# Redesigning a nanobody against a sugar transport protein

The target is enzyme EIIA of the trehalose and glucose-specific phosphotransferase system from Lactobacillaceae.

Target sequence: MKKAPAGQLTAPVTGHYLPIEQVTDEVFASKAVGDGFAIVPDEMTNTINAPVDGVVSSIFPTKHAILIKTKQGVEVLIHMGIDTVELQGAPFEMQVEADFKVKAGEPLVTIDWAQLKAADKANTIMVVSSNATFTPAEPLPAAVTTDSVIGQFDLSAE

Starting nanobody, numbered sequentially along the chain: QVQLVESGGGLVQAGGSLRLSCAASGFTGIVWRMEWYRQAPGKEREGVAEIYINGHGTRYADSVKGRFTISRDNAKNTVYLQMNSLKPEDTAVYYCNVKEYSLEAPKENYWGQGTQVTVSA

Modelled complex:
Amino acid sequence: MKKAPAGQLTAPVTGHYLPIEQVTDEVFASKAVGDGFAIVPDEMTNTINAPVDGVVSSIFPTKHAILIKTKQGVEVLIHMGIDTVELQGAPFEMQVEADFKVKAGEPLVTIDWAQLKAADKANTIMVVSSNATFTPAEPLPAAVTTDSVIGQFDLSAE
Amino acid sequence: QVQLVESGGGLVQAGGSLRLSCAASGFTGIVWRMEWYRQAPGKEREGVAEIYINGHGTRYADSVKGRFTISRDNAKNTVYLQMNSLKPEDTAVYYCNVKEYSLEAPKENYWGQGTQVTVSA
């Protein structure tokens, strides 16, 4: 019980939990990118943490998305904000590089919230997987911190 | 280069059927939604049907519910519109619309050139 269960996810940022279906971006809400969850940050801090143990397998050139692969083979995408590819990396400062090992709770990226606001971009943080099913924790409060367990990913059949 | 090619239009008597196809090619991202629109002479283009990737459903305009069925073949990147019980009011140019998503680029939206459907009394 002191070790995190396989596939367990923690909140990448302090804020409030949002089911992926309720994200305002229809691509994510339709699960076209994968199953998962979102957090709407409270913006009291600016660091986005790893939600899971794994290896950073990709950092997108525009820094708005990071892919982590778990030991179990779950591919976890962390996507910072909505339509933030359009900002060409300006708000984001990476704290990791490709091939880094990370543990849940370790810093991945910092975000300049003011730049998102100036560009009219929503701050929603999406955590999704194209090869795993998300199960929310029970209980799961709406208000969460970076220590909060959100749920888990389990590899999809097939 | 992205290409959308509609086909299957034509002249049909009221009560008849047609099947439209839209073959989409040249995409590098996810084609996450495909749609049919129509535009009758002197009218604004209106949505007819839409279908999501991954089985997240279909939607229809009220005027076509129960008569039209949208489907897609993801392997061919092709969307179909089966039109049954056609009425003169269905006469229009039918356009497909394809929505592309990529993590590496802004969202994109593509239109075909259209195919004419004419329903005679």

Nothing here is measured in a lab: the structures and the effects on binding are all computed predictions.

1. The first candidate changes the nanobody's isoleucine 30 to arginine, tyrosine 101 to glutamate, alanine 105 to serine and proline 106 to tyrosine. Tyr101, in the CDR3 loop, rests against the target's Val27, Phe28 and Val33, and Pro106 meets its Glu86, while Ile30 and Ala105 only graze Ala32 and Val85. With these replacements, affinity will probably fall sharply. No reliable binding arrangement emerges. A charge facing that greasy patch is a plausible culprit, though any of the four could contribute.

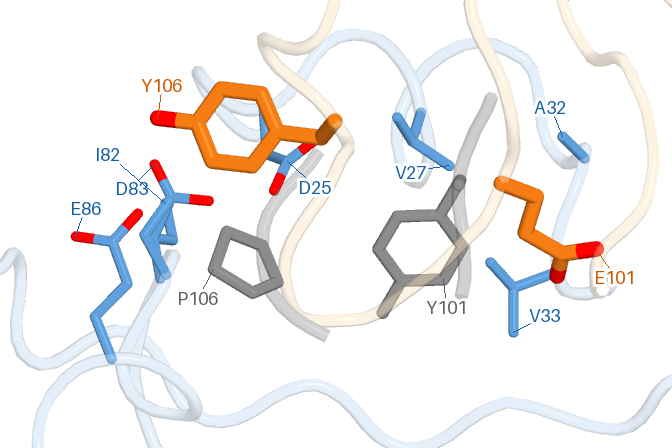
Proline 106 to tyrosine and tyrosine 101 to glutamate, overlaid on the earlier pose near the target's Val27, Val33 and Glu86, with old side chains gray, new ones orange and target residues blue. The close-ups each come from a single predicted structure, whose polar contacts are dashed; the text counts only contacts that most of the models share.

2. Next, tyrosine 101 goes to histidine and alanine 105 to methionine, again at the target's hydrophobic patch and beside its Val85. The pair is likely a setback. His101 keeps Val27 but loses Phe28 and Val33, and Met105 still just brushes Val85. The smaller, more polar ring probably covers the patch less well.

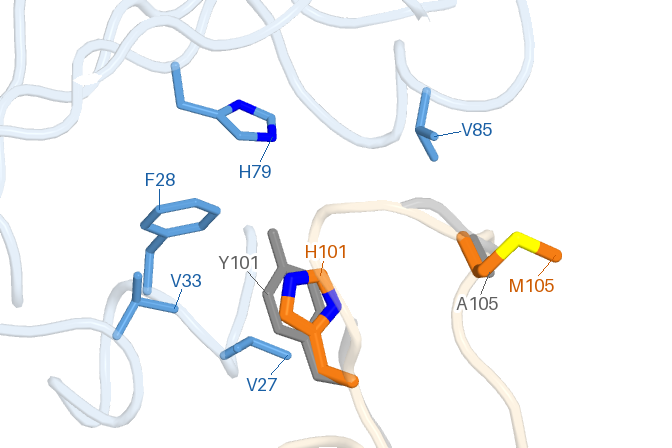
Tyrosine 101 to histidine and alanine 105 to methionine, with the target's Val27, Phe28, Val33 and Val85.

3. This candidate changes tyrosine 101 to glycine and leucine 103 to valine. Leu103, also in CDR3, nestles against the target's Phe60 and Leu77, and its backbone hydrogen-bonds to His64. The model suggests that affinity ends up far lower than before. It cannot place the nanobody with confidence, perhaps because both replacements strip away hydrophobic surface.

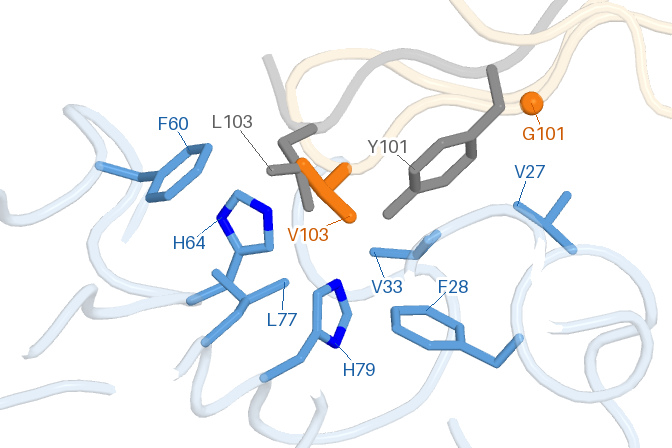
Leucine 103 to valine and tyrosine 101 to glycine, with the target's Val27, Phe28, Phe60 and Leu77.

4. In CDR1, glycine 29 and isoleucine 30 go to serine, while in CDR3, serine 102 goes to threonine and glutamate 108 to lysine. Only Ile30 reaches the target, faintly, at Ala32. Affinity will probably drop steeply. The new residues make no lasting contacts, and the nanobody's Ile53, His56 and Tyr101 lose touch with Ala32, Ser30 and Phe28, respectively. The loops may depend on some of the old residues for their shape.

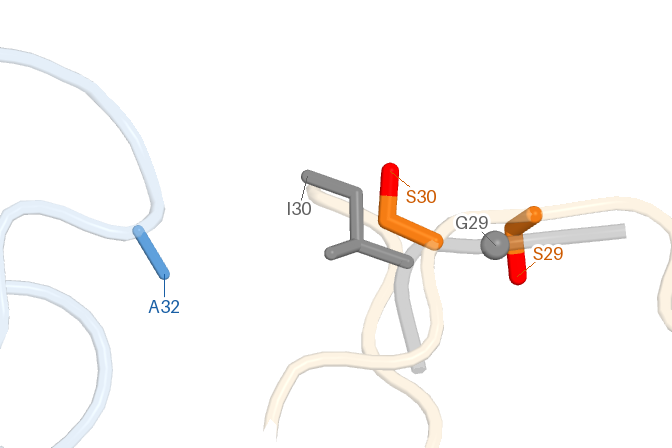
Isoleucine 30 to serine and glycine 29 to serine, with the target's Ala32.

5. Here glutamate 104 goes to phenylalanine and alanine 105 to tyrosine. Glu104 lies against the target's Phe60, and Ala105 skims Val85. The pair is likely an improvement, and it becomes the running best. Phe104 reaches both Phe60 and Pro61, Tyr105 stays at the fringe of Val85, and Tyr101 gains a hydrogen bond to the target's His79. A ring suits that nonpolar loop surface, but the benefit could come from either replacement.

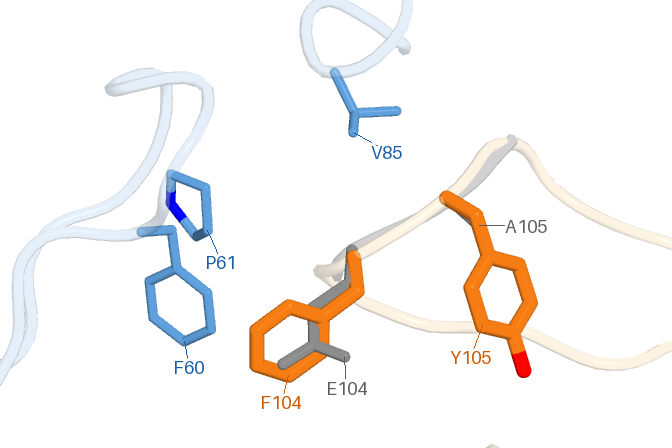
Glutamate 104 to phenylalanine and alanine 105 to tyrosine, with the target's Phe60, Pro61 and Val85.

6. A single replacement, leucine 103 to lysine, alters the side chain held against the target's Phe60 and Leu77. The model suggests that this leaves affinity much lower. No convincing complex forms, presumably because burying a charge among hydrophobic residues is costly.

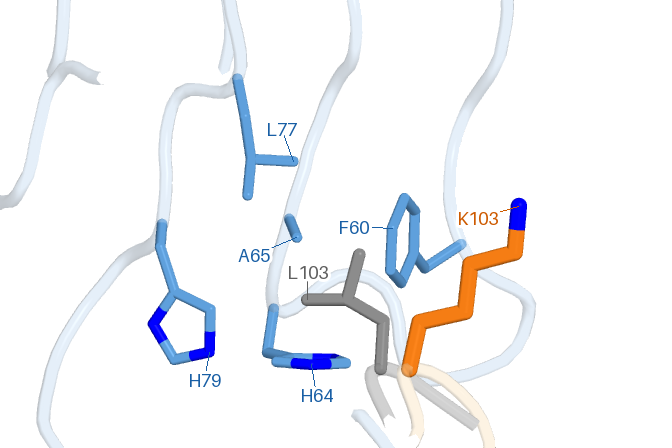
Leucine 103 to lysine, with the target's Phe60, His64 and Leu77.

7. At the same spot beside Phe60 and Leu77, this candidate changes leucine 103 to tryptophan. In that event, affinity will probably decrease a great deal. Trp103 keeps leucine's contacts and adds the target's Val33 and His79, but Tyr101 loses its hydrogen bond to His79. The bulky ring seems to crowd its neighbor, so touching more of the target need not mean fitting it better.

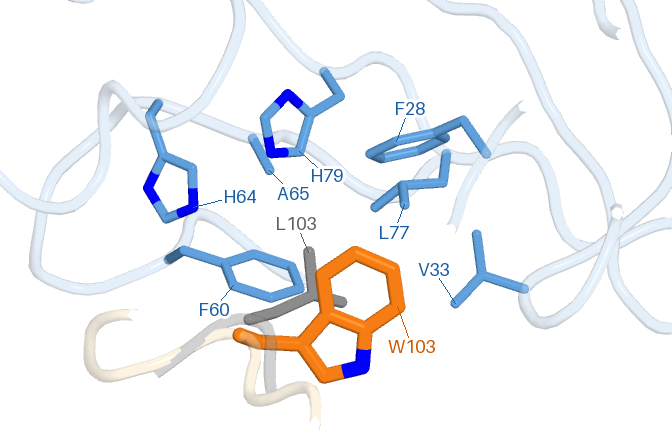
Leucine 103 to tryptophan, with the target's Val33, Phe60, Leu77 and His79.

8. Glutamate 108 to arginine reverses the charge of a CDR3 residue that has no persistent contact with the target. This is likely an improvement, and Arg108 joins the running best. It stays clear of the target too, so contacts do not explain the gain. Attraction to the acidic target is possible, although the equally positive lysine did not rescue candidate 4.

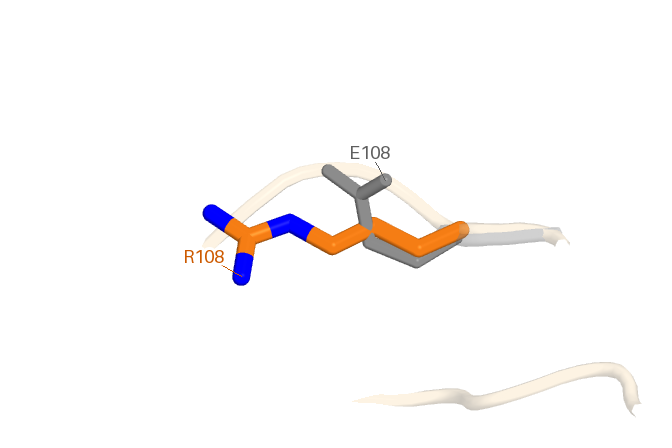
Glutamate 108 to arginine, with no target residue near enough to show.

9. This candidate changes tyrosine 52 to asparagine and tyrosine 101 to aspartate. Tyr52, in CDR2, leans on the target's Ser30, while Tyr101 covers the hydrophobic patch and bonds to His79. The model suggests that affinity is left far lower. Asn52 hydrogen-bonds to Glu26, but Asp101 retains only Val27 and sits near the target's Asp25, where like charges should repel. The nanobody's Leu103 also trades Leu77 for Phe28, and its Phe104 and Lys107 lose Pro61 and Val27, suggesting that CDR3 shifts.

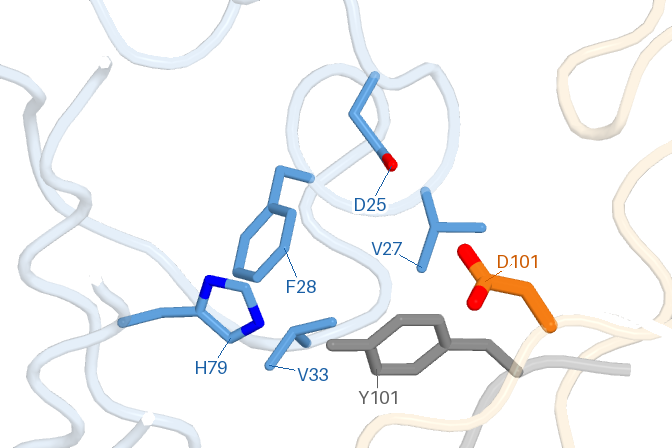
Tyrosine 101 to aspartate, with the target's Asp25, Val27, Phe28, Val33 and His79.

10. Valine 48 to leucine, in the framework away from the interface, comes with asparagine 54 to valine in CDR2. Asn54 lightly brushes the target's Ser30, Lys31 and Ala32. Affinity will probably stay about where it is. Val54 settles against Ala32 and Leu48 remains out of reach, so this small nonpolar contact seems to add little. The running best is unchanged.

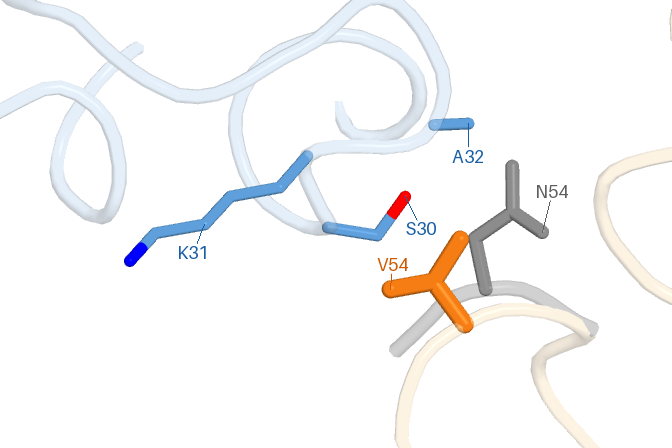
Asparagine 54 to valine, with the target's Ser30, Lys31 and Ala32.

11. The replacements here are tyrosine 52 to isoleucine, glycine 55 to serine, tyrosine 101 to glutamine and tyrosine 105 to phenylalanine. The tyrosines sit at the target's Ser30, its hydrophobic patch and the edge of Val85, respectively, while Gly55 makes no regular contact. The set is likely a major setback. Gln101 keeps Val27 and hydrogen-bonds to Asp25 but gives up Phe28, Val33 and His79, and Ile52 hardly reaches Glu26. The nanobody's Arg33 loses its salt bridge to Glu26, and its Lys107 leaves Val27. One new polar bond apparently cannot repay these losses.

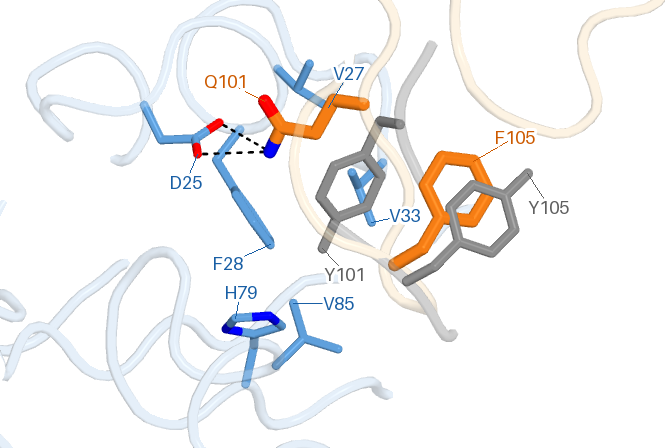
Tyrosine 101 to glutamine and tyrosine 105 to phenylalanine, with the target's Asp25, Val27, His79 and Val85.

12. Glutamate 50 to leucine in CDR2 and asparagine 109 to serine in CDR3 affect residues that stand off the target. The model suggests that they leave affinity roughly where it was. Neither new side chain engages the target, and a hydrogen bond from Asn54 to the backbone of the target's Lys31 brings no evident benefit. The pair is not kept.

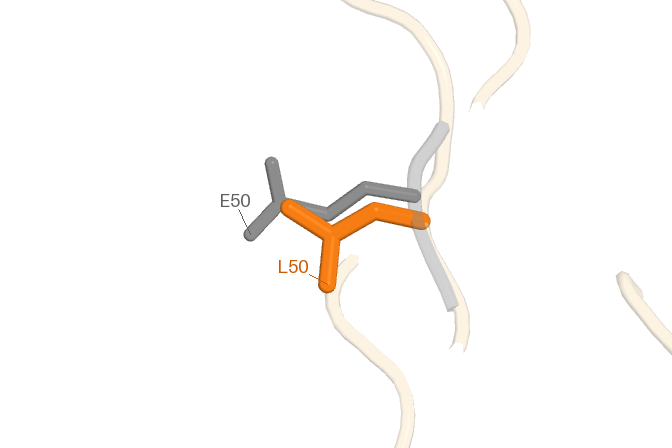
Glutamate 50 to leucine, with no target residue within drawing range.

13. This candidate changes glycine 55 to alanine, off the interface, and lysine 107 to arginine. Lys107 forms salt bridges with the target's Asp25 and Asp83 and lies along Val27. Affinity will probably decrease. Arg107 keeps the bridges but loses Val27, while Asn54 again bonds to the backbone of the target's Lys31. Lysine's slimmer tip may fit better, though Ala55 could instead be straining its loop.

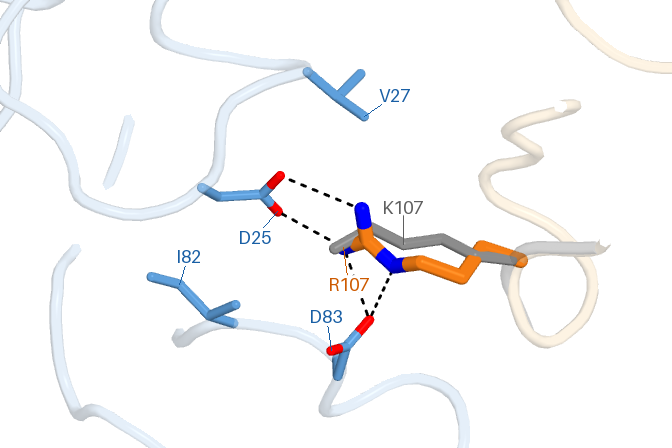
Lysine 107 to arginine, with the target's Asp25, Val27 and Asp83.

14. Valine 48 to leucine, glutamate 50 to leucine and asparagine 54 to valine return, along with isoleucine 53 to leucine. In the running best, only Asn54 among them touches the target, lightly, from Ser30 to Ala32. The combination is likely an improvement, and all four are carried forward. Val54 now rests on Lys31, and the leucines make no sustained contact. Three of these replacements looked neutral in earlier candidates, so Leu53 or a joint effect on the shape of CDR2 may be responsible.

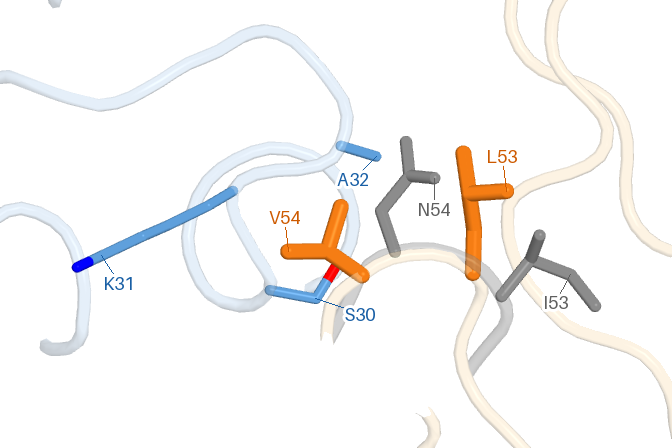
Asparagine 54 to valine and isoleucine 53 to leucine, with the target's Ser30, Lys31 and Ala32.

15. Tyrosine 101 to leucine is paired with phenylalanine 104 to tyrosine. The old rings cover the target's hydrophobic patch with His79, and its Phe60 and Pro61, respectively. The model suggests that affinity finishes far lower. Tyr104 preserves its predecessor's contacts, whereas Leu101 holds Val27 and Val33 but loses Phe28 and the His79 bond. Being hydrophobic is probably not enough at 101, where tyrosine offers both a broad ring and a hydroxyl.

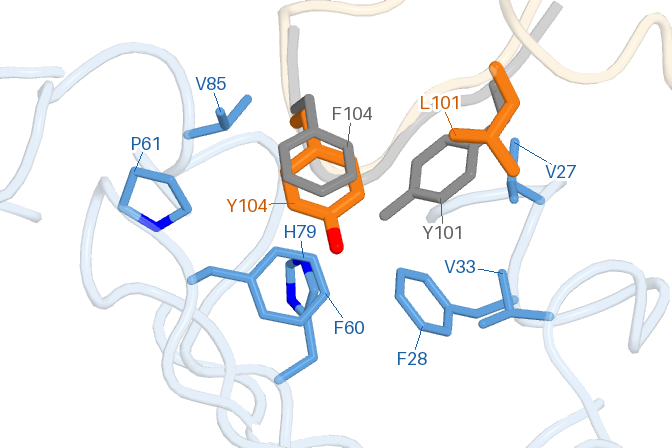
Tyrosine 101 to leucine and phenylalanine 104 to tyrosine, with the target's Phe28, Phe60, Pro61 and His79.

16. Phenylalanine 104 to glutamate restores the starting residue in place of the ring on the target's Phe60 and Pro61. Affinity will probably stay put. Glu104 merely skims Phe60 and Val85, so the ring's contacts appear dispensable. This hints that Tyr105 mattered in candidate 5, although the rest of the nanobody has since changed. Phe104 remains in the running best.

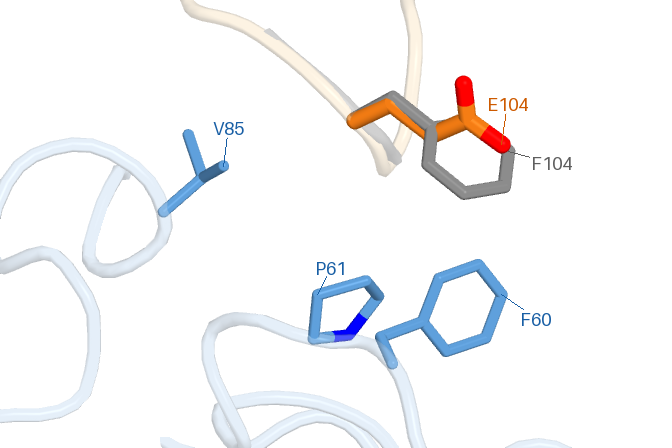
Phenylalanine 104 to glutamate, with the target's Phe60, Pro61 and Val85.

17. This candidate changes isoleucine 30 to aspartate, leucine 53 to glycine, tyrosine 105 to serine and arginine 108 to lysine. Ile30 and Tyr105 graze the target's Ala32 and Val85, and the others stay clear. Together they are likely a severe setback. Ser105 still brushes Val85, but the nanobody's Tyr52 loses a hydrogen bond to Glu26, its Val54 leaves Lys31, and its Tyr101 leaves Phe28. As in candidate 4, peripheral residues may be supporting those that touch the target.

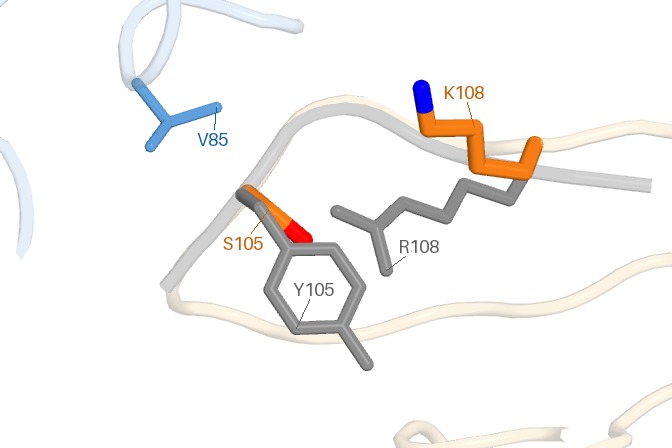
Tyrosine 105 to serine and arginine 108 to lysine, with the target's Val85.

18. Phenylalanine 104 to tryptophan enlarges the ring lying on the target's Phe60 and Pro61. The model suggests that this leaves affinity essentially unchanged. Trp104 meets the same residues, which fits a tolerant position with room to spare. Phe104 stays.

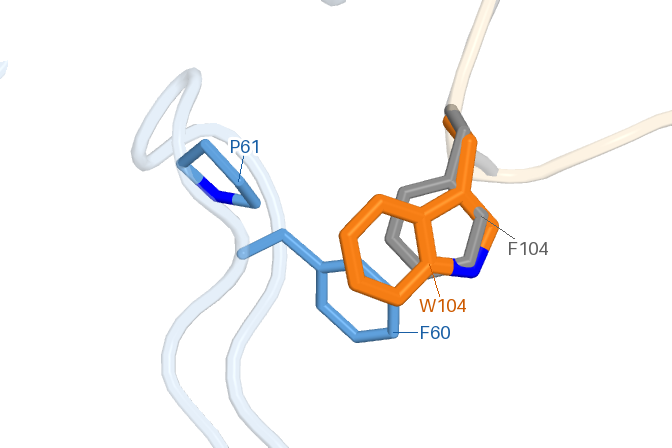
Phenylalanine 104 to tryptophan, with the target's Phe60 and Pro61.

The best design overall is candidate 14, which differs from the start by Leu48, Leu50, Leu53, Val54, Phe104, Tyr105 and Arg108. It is predicted to bind far better than the starting nanobody, with a confidently modelled interface.

Final sequence: QVQLVESGGGLVQAGGSLRLSCAASGFTGIVWRMEWYRQAPGKEREGLALIYLVGHGTRYADSVKGRFTISRDNAKNTVYLQMNSLKPEDTAVYYCNVKEYSLFYPKRNYWGQGTQVTVSA

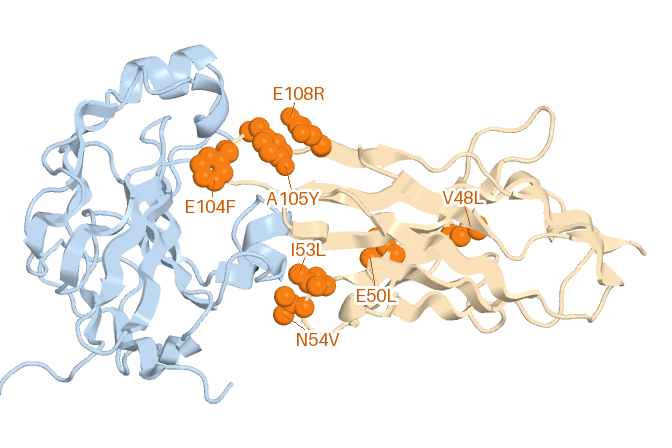
The final complex, with the target pale blue, the nanobody pale orange and side chains that differ from the start as orange spheres.

For this target, the predictions favor a binder anchored by CDR3. Position 101 wants tyrosine, covering the target's Val27, Phe28 and Val33 and bonding to His79. Position 103 wants leucine against Phe60 and Leu77, and position 107 appears best served by lysine between Asp25 and Asp83. The nanobody's Trp32, Arg33 and Tyr52 hold the helix around the target's Glu26, with its Val54 on Lys31 and its Pro106 on Glu86, though none of these is tested alone. Position 104 accepts an aromatic ring or glutamate, and arginine is favored over glutamate at 108.

The predictions argue against charge or extra bulk at 103, and against smaller or acidic residues at 101. They also suggest caution with polar replacements for the nanobody's Ile30, since every candidate carrying one fares much worse, always alongside other changes.